User: The target is bacterial large ribosomal subunit protein bL17: MRHRVKKVKLSRHAEHRNMLIRNLVTALLKHERITTTEAKAKAMRPWVDKVINWAKKGDLSSKRRVFAYLTEKQVAYKIIKEAPERYADRSSGFTRMYRLGPRRGDNAEMALIELVDAKVEAQEEA

The starting binder is an antibody Fv: VH: EVQLVQSGAEVKKPGESLKISCKGSGYTFTSYILGWVRQMPGKGLEWMGIIFPRDSYARYSPSFQGQVTISADKSISTAYLQWSSLKASDTAMYYCARTKDALIPGTALEYWGQGTLVTVSS VL: QSVLTQPPSVSGAPGQRVTISCTGSSSDSEDDYYVHWYQQLPGTAPKLLIYGDDKRPSGVPDRFSGSKSGTSASLAITGLQSEDEADYYCQSFDFIFAAVVFGGGTKLTVL

The predicted pose of the binder on its target:
């Protein structure tokens, strides 16, 4: 076993973890609430804050960062359009997290994570 | 001793509003999740939703989203289930229940209220 | 939404053993859910009978037992008694919707 193999393994692990977090942030901004492990929810929260703040700023370089980070273009368009007005009064803390308990199979601690102002999914028709 | 005491039976007409209550005692109200369960006459149990009493955050079953409002007043250790406009199909027994483990909604419902019968007829 | 399927009814003679099944129809790959069981005697509120697949709360006789294998859970009642005549519900938790799910219920008749 060599240091180079160890370094490559850590780099690929970090790349995989980064892509997983990017996908979770994209899913959260798309659906406004998701469930995942508590560890993943905690890891994604600062990235949600960064992406929303880039979308709020709305200059060309910030828009490029949003499109580069999110894995779906339509989600990037959505948050860039909504964030300046939707989150005008906040600079952080855009998510809320609730523990759901251990999942049976692997006992992974599960969490619900949502946007602090997550939209109501169902609406009654008059 | 943990108790959940629900408000009394209701007889209503379609289109009327209604708010029923569930008062918790014998435990720290804000440390546990309360749920609401519907049982239509001769039918099984249906989960309606839960509430985290500390911040009044409610989660609804997809079947009940937008149909009812779940709320709490932690100052009097009371949760509520509310309709803005009742339908005849809302005729049922309604139970409140508390989770076994504090603030973890996936655990069992350990304590149950006695139920509130709601009858909606013209 | 997840679905838990129970037989509509089961029956047994006093002293016999009966089982009640609870089968998930989740499109998920796995058995990710603990199963809980409730007894509802006629005209009363449900009572927690088994939690976490196989654990009994204080005061529940050991002739009630729970088990789970894959997507199928089972409640077993040995030494069947006339007061066991009730409706029995299984319940799990759907992590996708953060939602409680009940089975349709099973009516136990003691012959």
């Amino acid at each position: 076993m060599r240091h180079r193999v160890k370094k490559v393994k850590l780099s690929r692990h970090a790349e995989h973890r980064n892509m997983l977090i990017r996908n979770l942030v994209t899913a959260l901004l798309k659906h406004e609430r998701i469930t995942t492990t508590e560890a993943k929810a905690k890891a994604m929260r600062p990235w949600v804050d960064k992406v929303i703040n880039w979308a709020k700023k709305g200059d060309l370089s910030s828009k490029r960062r949003v499109f580069a980070y999110l894995t779906e273009k339509q989600v990037a368009y959505k948050i860039i359009k909504e964030a300046p007005e939707r989150y005008a009064d906040r600079s952080s803390g855009f998510t809320r997290m609730y523990r759901l308990g251990p999942r049976r199979g692997d006992n992974a601690e599960m969490a619900l994570i949502e946007l602090v102002d997550a939209k109501v999914e169902a609406q009654e028709e008059a | 001793e943990v108790q959940l005491v629900q408000s009394g039976a209701e007889v209503k007409k379609p289109g009327e509003s209604l708010k029923i209550s569930c008062k918790g005692s014998g435990y720290t109200f804000t440390s546990y999740i309360l749920g609401w369960v519907r049982q239509m006459p001769g039918k099984g149990l249906e989960w309606m939703g839960i509430i985290f009493p500390r911040d009044s955050y409610a989660r609804y079953s997809p079947s009940f989203q937008g149909q009812v409002t779940i709320s709490a007043d932690k100052s009097i250790s009371t949760a509520y289930l509310q309709w803005s406009s009742l339908k005849a199909s809302d005729t049922a027994m309604y139970y409140c229940a508390r989770t076994k483990d504090a603030l973890i909604p996936g655990t069992a419902l350990e304590y149950w209220g006695q139920g509130t019968l709601v009858t909606v007829s013209s | 939404q997840s679905v838990l399927t129970q037989p509509p009814s089961v029956s047994g003679a006093p002293g016999q053993r009966v089982t009640i099944s609870c089968t998930g129809s989740s499109s998920d790959s796995e058995d990710d859910y603990y199963v809980h069981w409730y007894q509802q005697l006629p005209g009363t509120a449900p009572k927690l009978l088994i939690y976490g697949d196989d654990k009994r709360p204080s005061g529940v006789p050991d002739r009630f037992s729970g088990s789970k294998s894959g997507t199928s859970a089972s409640l077993a009642i040995t030494g069947l008694q006339s007061e066991d005549e009730a409706d029995y519900y299984c319940q799990s938790f759907d992590f996708i919707f953060a939602a409680v799910v009940f089975g349709g219920g099973t009516k136990l008749t003691v012959l």

Where do they meet?

Model: Every structure and binding outcome here comes from prediction, not measurement. H: and L: mark the antibody's heavy and light chains, target residues have no prefix, and numbering is sequential along each chain.

The Fv lies across the target's strands and an adjoining loop. CDR-H2 covers Y98, L112 and E114, both CDR3 loops meet at L100, and CDR-L1 and CDR-L2 flank R104. This design is the first baseline.

User: In H:L103I + L:D32N + L:Y33D + L:F93W, the original H:L103 grazes R99, L:D32 contacts R103 and bonds to R104's backbone, L:Y33 brushes R104, and L:F93 rests on L100. Is this mutant predicted to attach better?

Model: No, it is predicted to attach less well. No reliable pose emerges, so contacts cannot show which replacement is responsible.

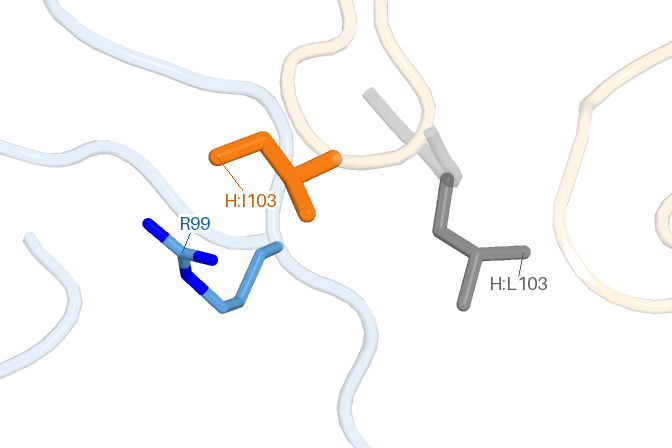
H:L103I is overlaid on the baseline pose near R99, with the old side chain gray, the new one orange and the target blue. Only one of the repeated predictions is pictured each time, with dashes for its possible hydrogen bonds; the text follows the consensus of the predictions, so the two can differ.

User: H:Y57M + L:D31N + L:D53N + L:A98S changes H:Y57, which touches Y98 and hydrogen-bonds to E114; L:D31, which skims R104 and G105; L:D53, which salt-bridges R104; and L:A98, against L100 and L112. Keep it or drop it?

Model: Drop it; predicted binding suffers. The pose is uncertain. Losing the partners of E114 and R104 may matter, but neither replacement is isolated.

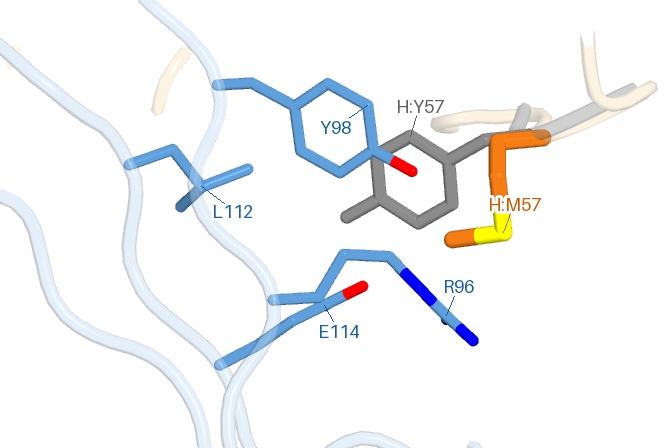
H:Y57M is laid onto the baseline pose beside R96, Y98, L112 and E114.

User: Does H:F52L + H:Y57F + L:F93I + L:F95I help or hurt? H:F52 and H:Y57 lean on Y98, H:Y57 bonds to E114, and L:F93 touches L100. L:F95 covers L100, R103 and M110, with a backbone hydrogen bond to T35.

Model: It hurts predicted binding and leaves the placement unresolved. The branched side chains may cover the target less fully than the rings do.

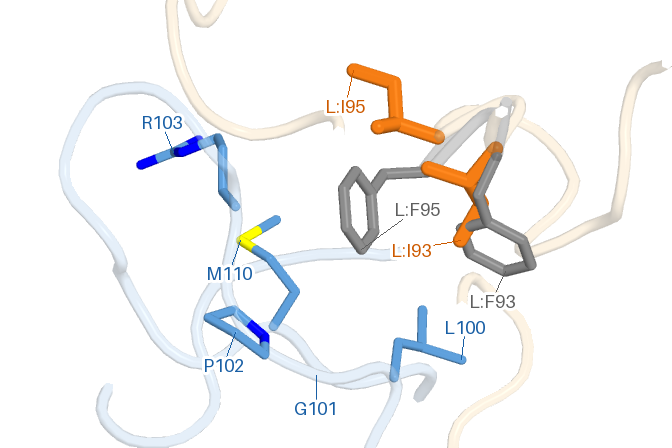
L:F95I and L:F93I are overlaid on the baseline pose near L100, R103 and M110.

User: How does modelled binding shift, if at all, with H:I104Q + H:G106A? In CDR-H3, H:I104 lies against G101, and H:G106 just reaches L100.

Model: It shifts upward in the model, making this the baseline. H:Q104 contacts both L100 and G101, and H:A106 forms a backbone-to-backbone hydrogen bond with L100, although L:D32 loses its packing against R103. CDR-H3 probably fits the strand more closely, through either replacement or both.

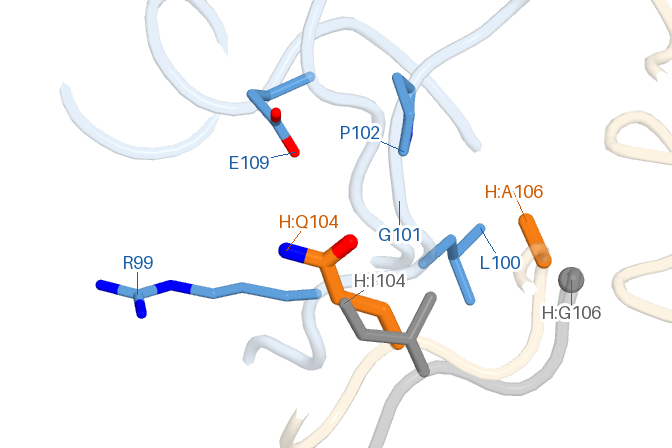
H:I104Q and H:G106A appear with R99, L100 and G101.

User: Is predicted binding preserved, improved or reduced following L:F93I alone, which replaces a CDR-L3 ring resting on L100?

Model: Greatly reduced, in the prediction, with no dependable pose. Isoleucine is also hydrophobic, so the ring's shape and reach probably matter here.

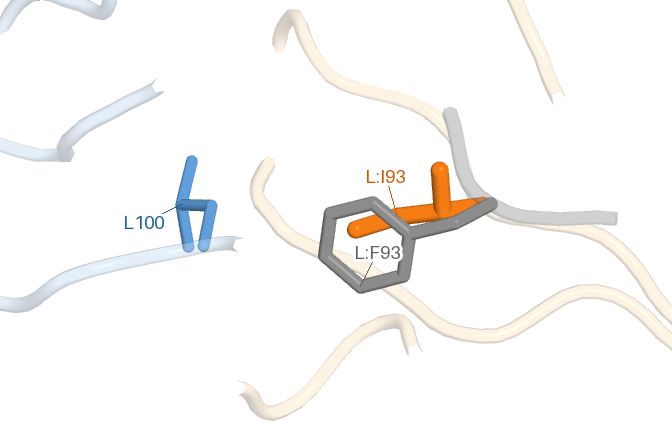
L:F93I is shown beside L100.

User: H:F52Y adds a hydroxyl to a CDR-H2 ring lying against Y98. Is the binder expected to attach better?

Model: Yes, it is expected to attach better, and this becomes the baseline. H:Y52 retains the Y98 contact and hydrogen-bonds to R99's backbone. The gain likely comes from adding a polar bond without giving up ring packing.

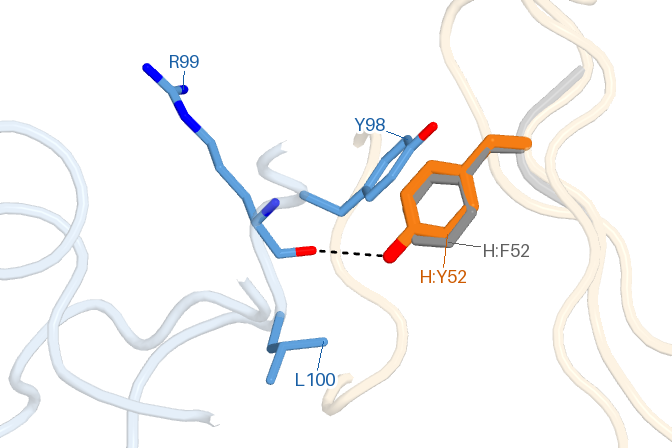
H:F52Y is shown with Y98, R99 and L100, the earlier binder laid onto the new pose.

User: Would you keep or drop H:P105A, which replaces the CDR-H3 proline sitting on L100?

Model: Keep it as the baseline; predicted binding improves. The pose shifts, and H:A105 bonds backbone to backbone with L100. H:A106 now packs against L100, while H:Y57 trades L112 for R96. Alanine has the backbone NH that proline lacks and is less constrained, which may let the loop pair with the strand.

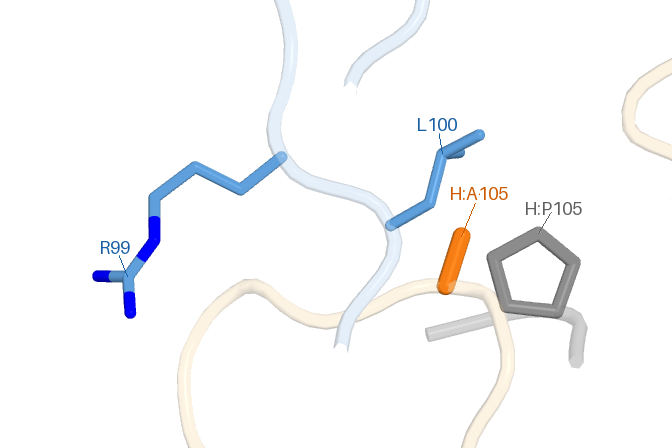
H:P105A appears next to R99 and L100.

User: L:D53 in CDR-L2 forms a salt bridge with R104. Does L:D53W help or hurt?

Model: It hurts computed binding badly. Tryptophan lies against R104, but the salt bridge is gone. Packing apparently cannot substitute for a negative charge beside this arginine, perhaps because positive L:K68 is also close.

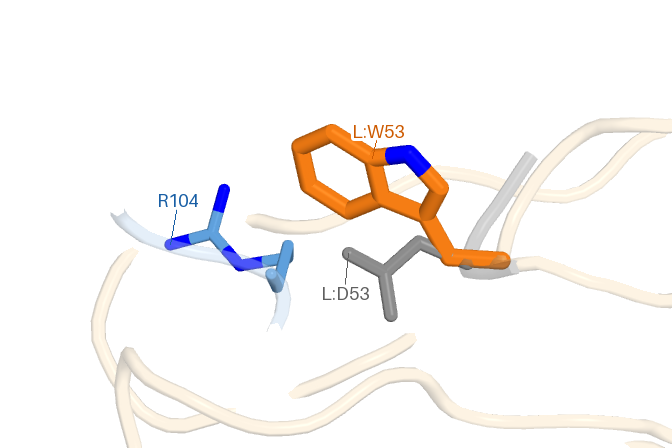
L:D53W is drawn with R104.

User: How does predicted binding shift with H:R59E + L:D53H? H:R59 touches L112 and sits near R33, another positive residue, while L:D53 pairs with R104.

Model: The prediction shifts sharply downward, without a trustworthy pose. Glutamate near R33 looks sensible by charge, but losing the R104 salt bridge could mask any benefit. The effect of H:R59E alone remains unknown.

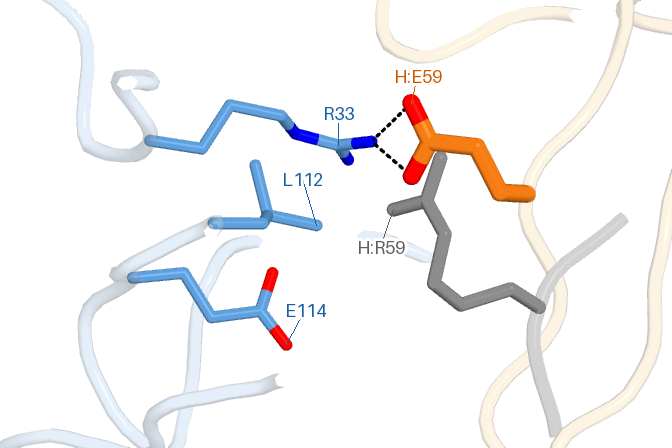
H:R59E appears among R33, L112 and E114.

User: Is modelled binding preserved, improved or reduced following H:Q104V + L:Y34E? H:Q104 contacts G101, and L:Y34 lies along R104 and hydrogen-bonds to N107.

Model: Strongly reduced in the model, which cannot place the binder reliably. Glutamate might complement R104's charge yet fail to reproduce tyrosine's packing and reach to N107. The valine may also contribute.

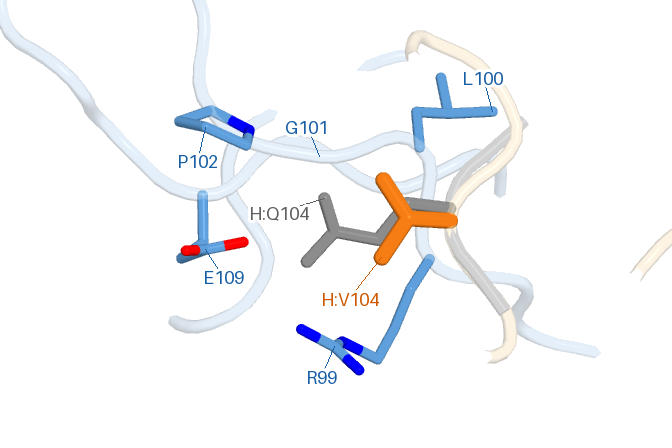
H:Q104V is shown near L100, G101 and P102.

User: Is the binder predicted to attach better after H:D55R + H:Y57W? H:D55 hydrogen-bonds to Y98, while H:Y57 contacts R96 and Y98 and bonds to E114.

Model: No, predicted attachment is weaker. H:R55 finds no stable partner, and H:W57 still touches R96 and Y98 but loses E114. The missing hydrogen bonds to Y98 and E114 are a plausible cause.

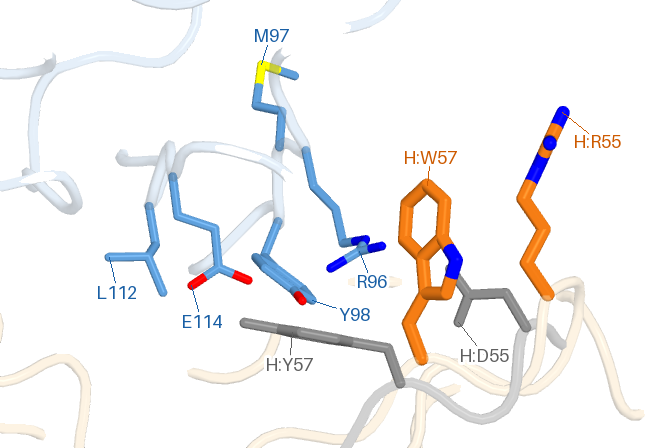
H:Y57W and H:D55R are drawn with R96, Y98 and E114.

User: Keep or drop H:Y52L + H:Q104Y + L:Y33E + L:F95Y? H:Y52 engages Y98 and R99's backbone, H:Q104 meets G101, L:Y33 grazes R104, and L:F95 contacts T35, L100, R103 and M110.

Model: Drop it; expected binding suffers heavily, and no clear pose remains. Leucine cannot make tyrosine's side-chain bond to R99, and the new tyrosines might crowd the interface, but these effects cannot be separated.

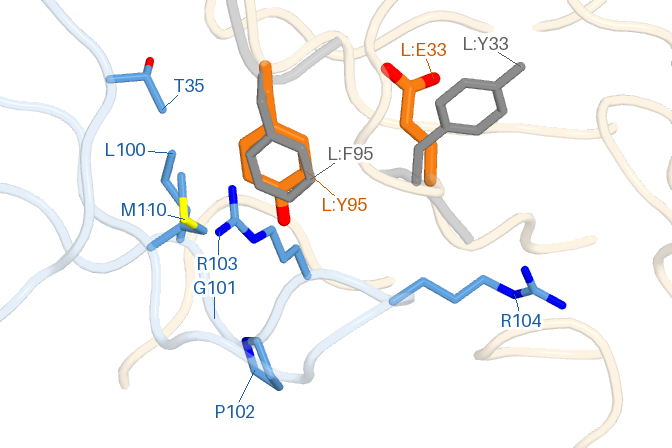
L:F95Y and L:Y33E appear with T35, L100, R103, R104 and M110.

User: H:A106 nestles against L100 and bonds to its backbone. Does H:A106Y help or hurt?

Model: It hurts predicted binding severely, leaving the arrangement uncertain. Glycine and alanine both fit here, so tyrosine is probably too bulky where the backbones approach so closely.

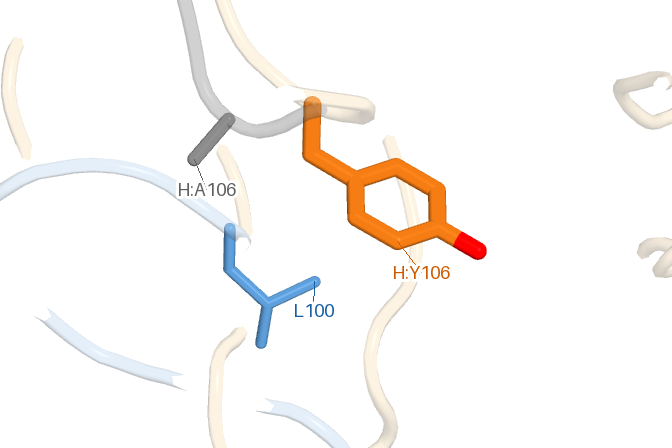
H:A106Y is shown beside L100.

User: How does computed binding shift with H:A105V + L:F95S? H:A105 bonds to L100's backbone, while L:F95 bonds to T35 and covers L100, R103 and M110.

Model: Computed binding shifts downward. H:V105 touches L100 and makes its backbone bond with R99 instead, while L:S95 only brushes T35. Salt bridges appear from H:R59 to E114, L:D31 to R103 and L:D32 to R104. They seemingly cannot offset the lost ring, though valine may share the blame.

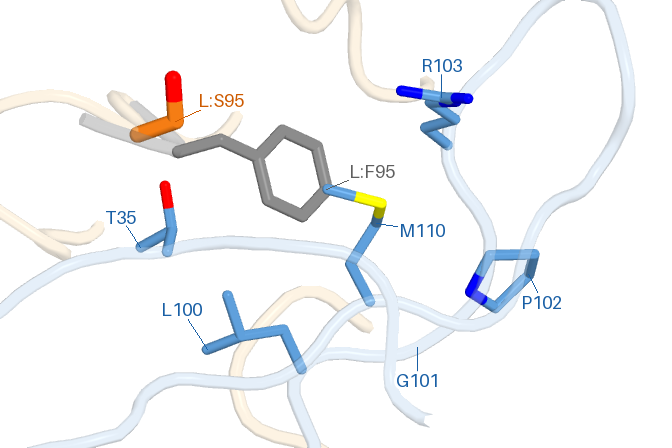
L:F95S is drawn with T35, L100, R103 and M110.

User: Is predicted binding preserved, improved or reduced following H:I33V + H:L103N? H:I33 in CDR-H1 has no consistent target contact, and H:L103 skims R99.

Model: Improved, by prediction, so this mutant becomes the baseline. H:V33 still has no steady partner, and H:N103 lightly touches R99 and L100. Elsewhere, H:D55 gains packing against Y98 and H:Y57 regains L112, suggesting an indirect effect on how the loops settle.

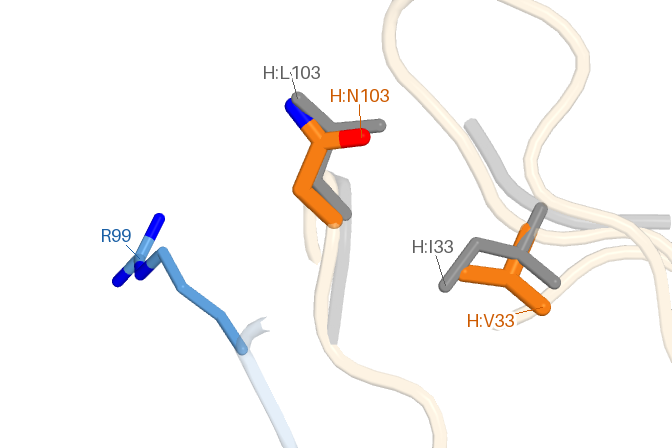
H:L103N and H:I33V are shown with R99.

User: Is attachment expected to be better after H:D55Y + H:Y57L? H:D55 touches and hydrogen-bonds to Y98, and H:Y57 spans R96, Y98, L112 and E114, bonding to the last.

Model: No, it is expected to be far weaker. Both new residues merely rest against Y98. As with the earlier mutant at this pair, the hydrogen bonds vanish, and leucine's narrower coverage probably adds to the cost.

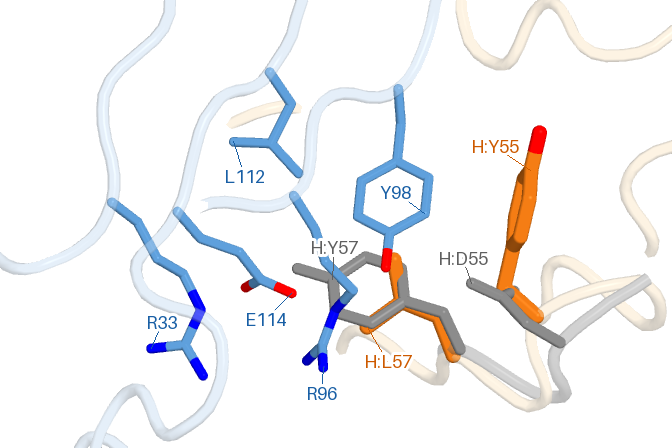
H:Y57L and H:D55Y appear with R96, Y98, L112 and E114.

User: Would you keep or drop H:S31D + H:T99H + H:D101G + H:A102P? H:A102 grazes R99, and the others make no lasting target contact.

Model: Keep it as the baseline; predicted binding improves. H:P102 still only grazes R99 and the rest remain without steady partners, so contacts do not explain the gain. Glycine and proline might alter CDR-H3's preferred shape, but that is conjecture.

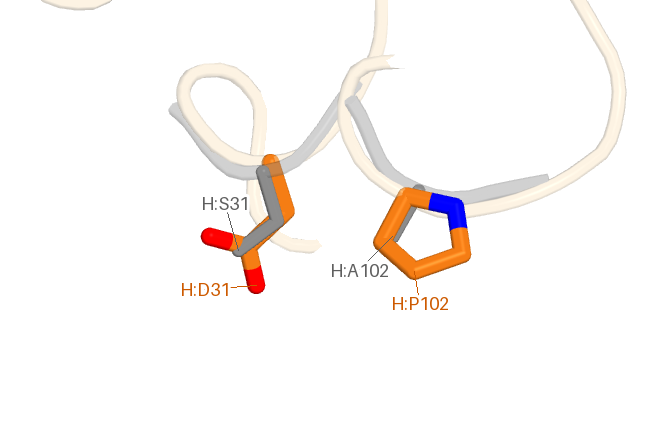
H:A102P and H:S31D are shown, with no target residue close enough to draw.

User: Which design comes out best overall?

Model: The current baseline, which has this sequence: VH: EVQLVQSGAEVKKPGESLKISCKGSGYTFTDYVLGWVRQMPGKGLEWMGIIYPRDSYARYSPSFQGQVTISADKSISTAYLQWSSLKASDTAMYYCARHKGPNQAATALEYWGQGTLVTVSS VL: QSVLTQPPSVSGAPGQRVTISCTGSSSDSEDDYYVHWYQQLPGTAPKLLIYGDDKRPSGVPDRFSGSKSGTSASLAITGLQSEDEADYYCQSFDFIFAAVVFGGGTKLTVL

It carries H:S31D + H:I33V + H:F52Y + H:T99H + H:D101G + H:A102P + H:L103N + H:I104Q + H:P105A + H:G106A. Its predicted binding is far better than the start's, and its interface is confidently modelled. In this complex, framework residue H:Q65 also touches V120, and L:D31 salt-bridges R104.

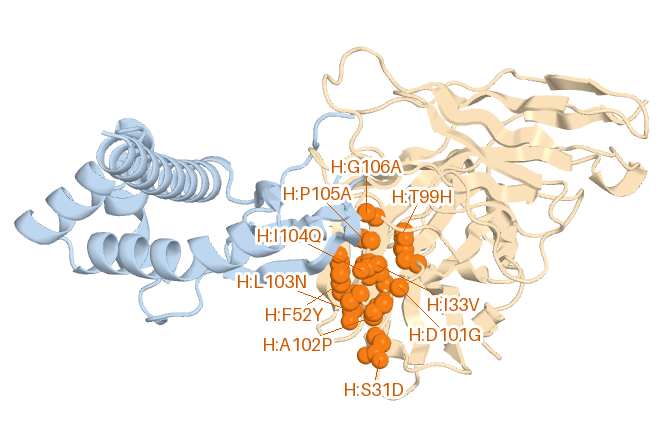
The whole final complex shows the target in pale blue, the binder in pale orange, and side chains that differ from the start as orange spheres.

User: What does this target want from a binder?

Model: At L100, the predictions favor backbone pairing through small residues at H:105 and H:106, with H:Q104 alongside and phenylalanines at L:93 and L:95. Around Y98, they favor side chains that both pack and hydrogen-bond: H:Y52 reaching R99's backbone, H:D55 bonding to Y98, and H:Y57 bonding to E114. At R104, they favor a negative charge at L:53, with L:Y34 lying along the arginine and reaching N107.

The evidence is cleanest for H:52, H:105, H:106, L:53 and L:93, each changed alone; the rest comes from contacts and combined replacements. The predictions argue against proline at H:105, bulk at H:106, trading the CDR-L3 rings for smaller side chains, and giving up the polar partners of Y98, E114 or R104 for packing alone.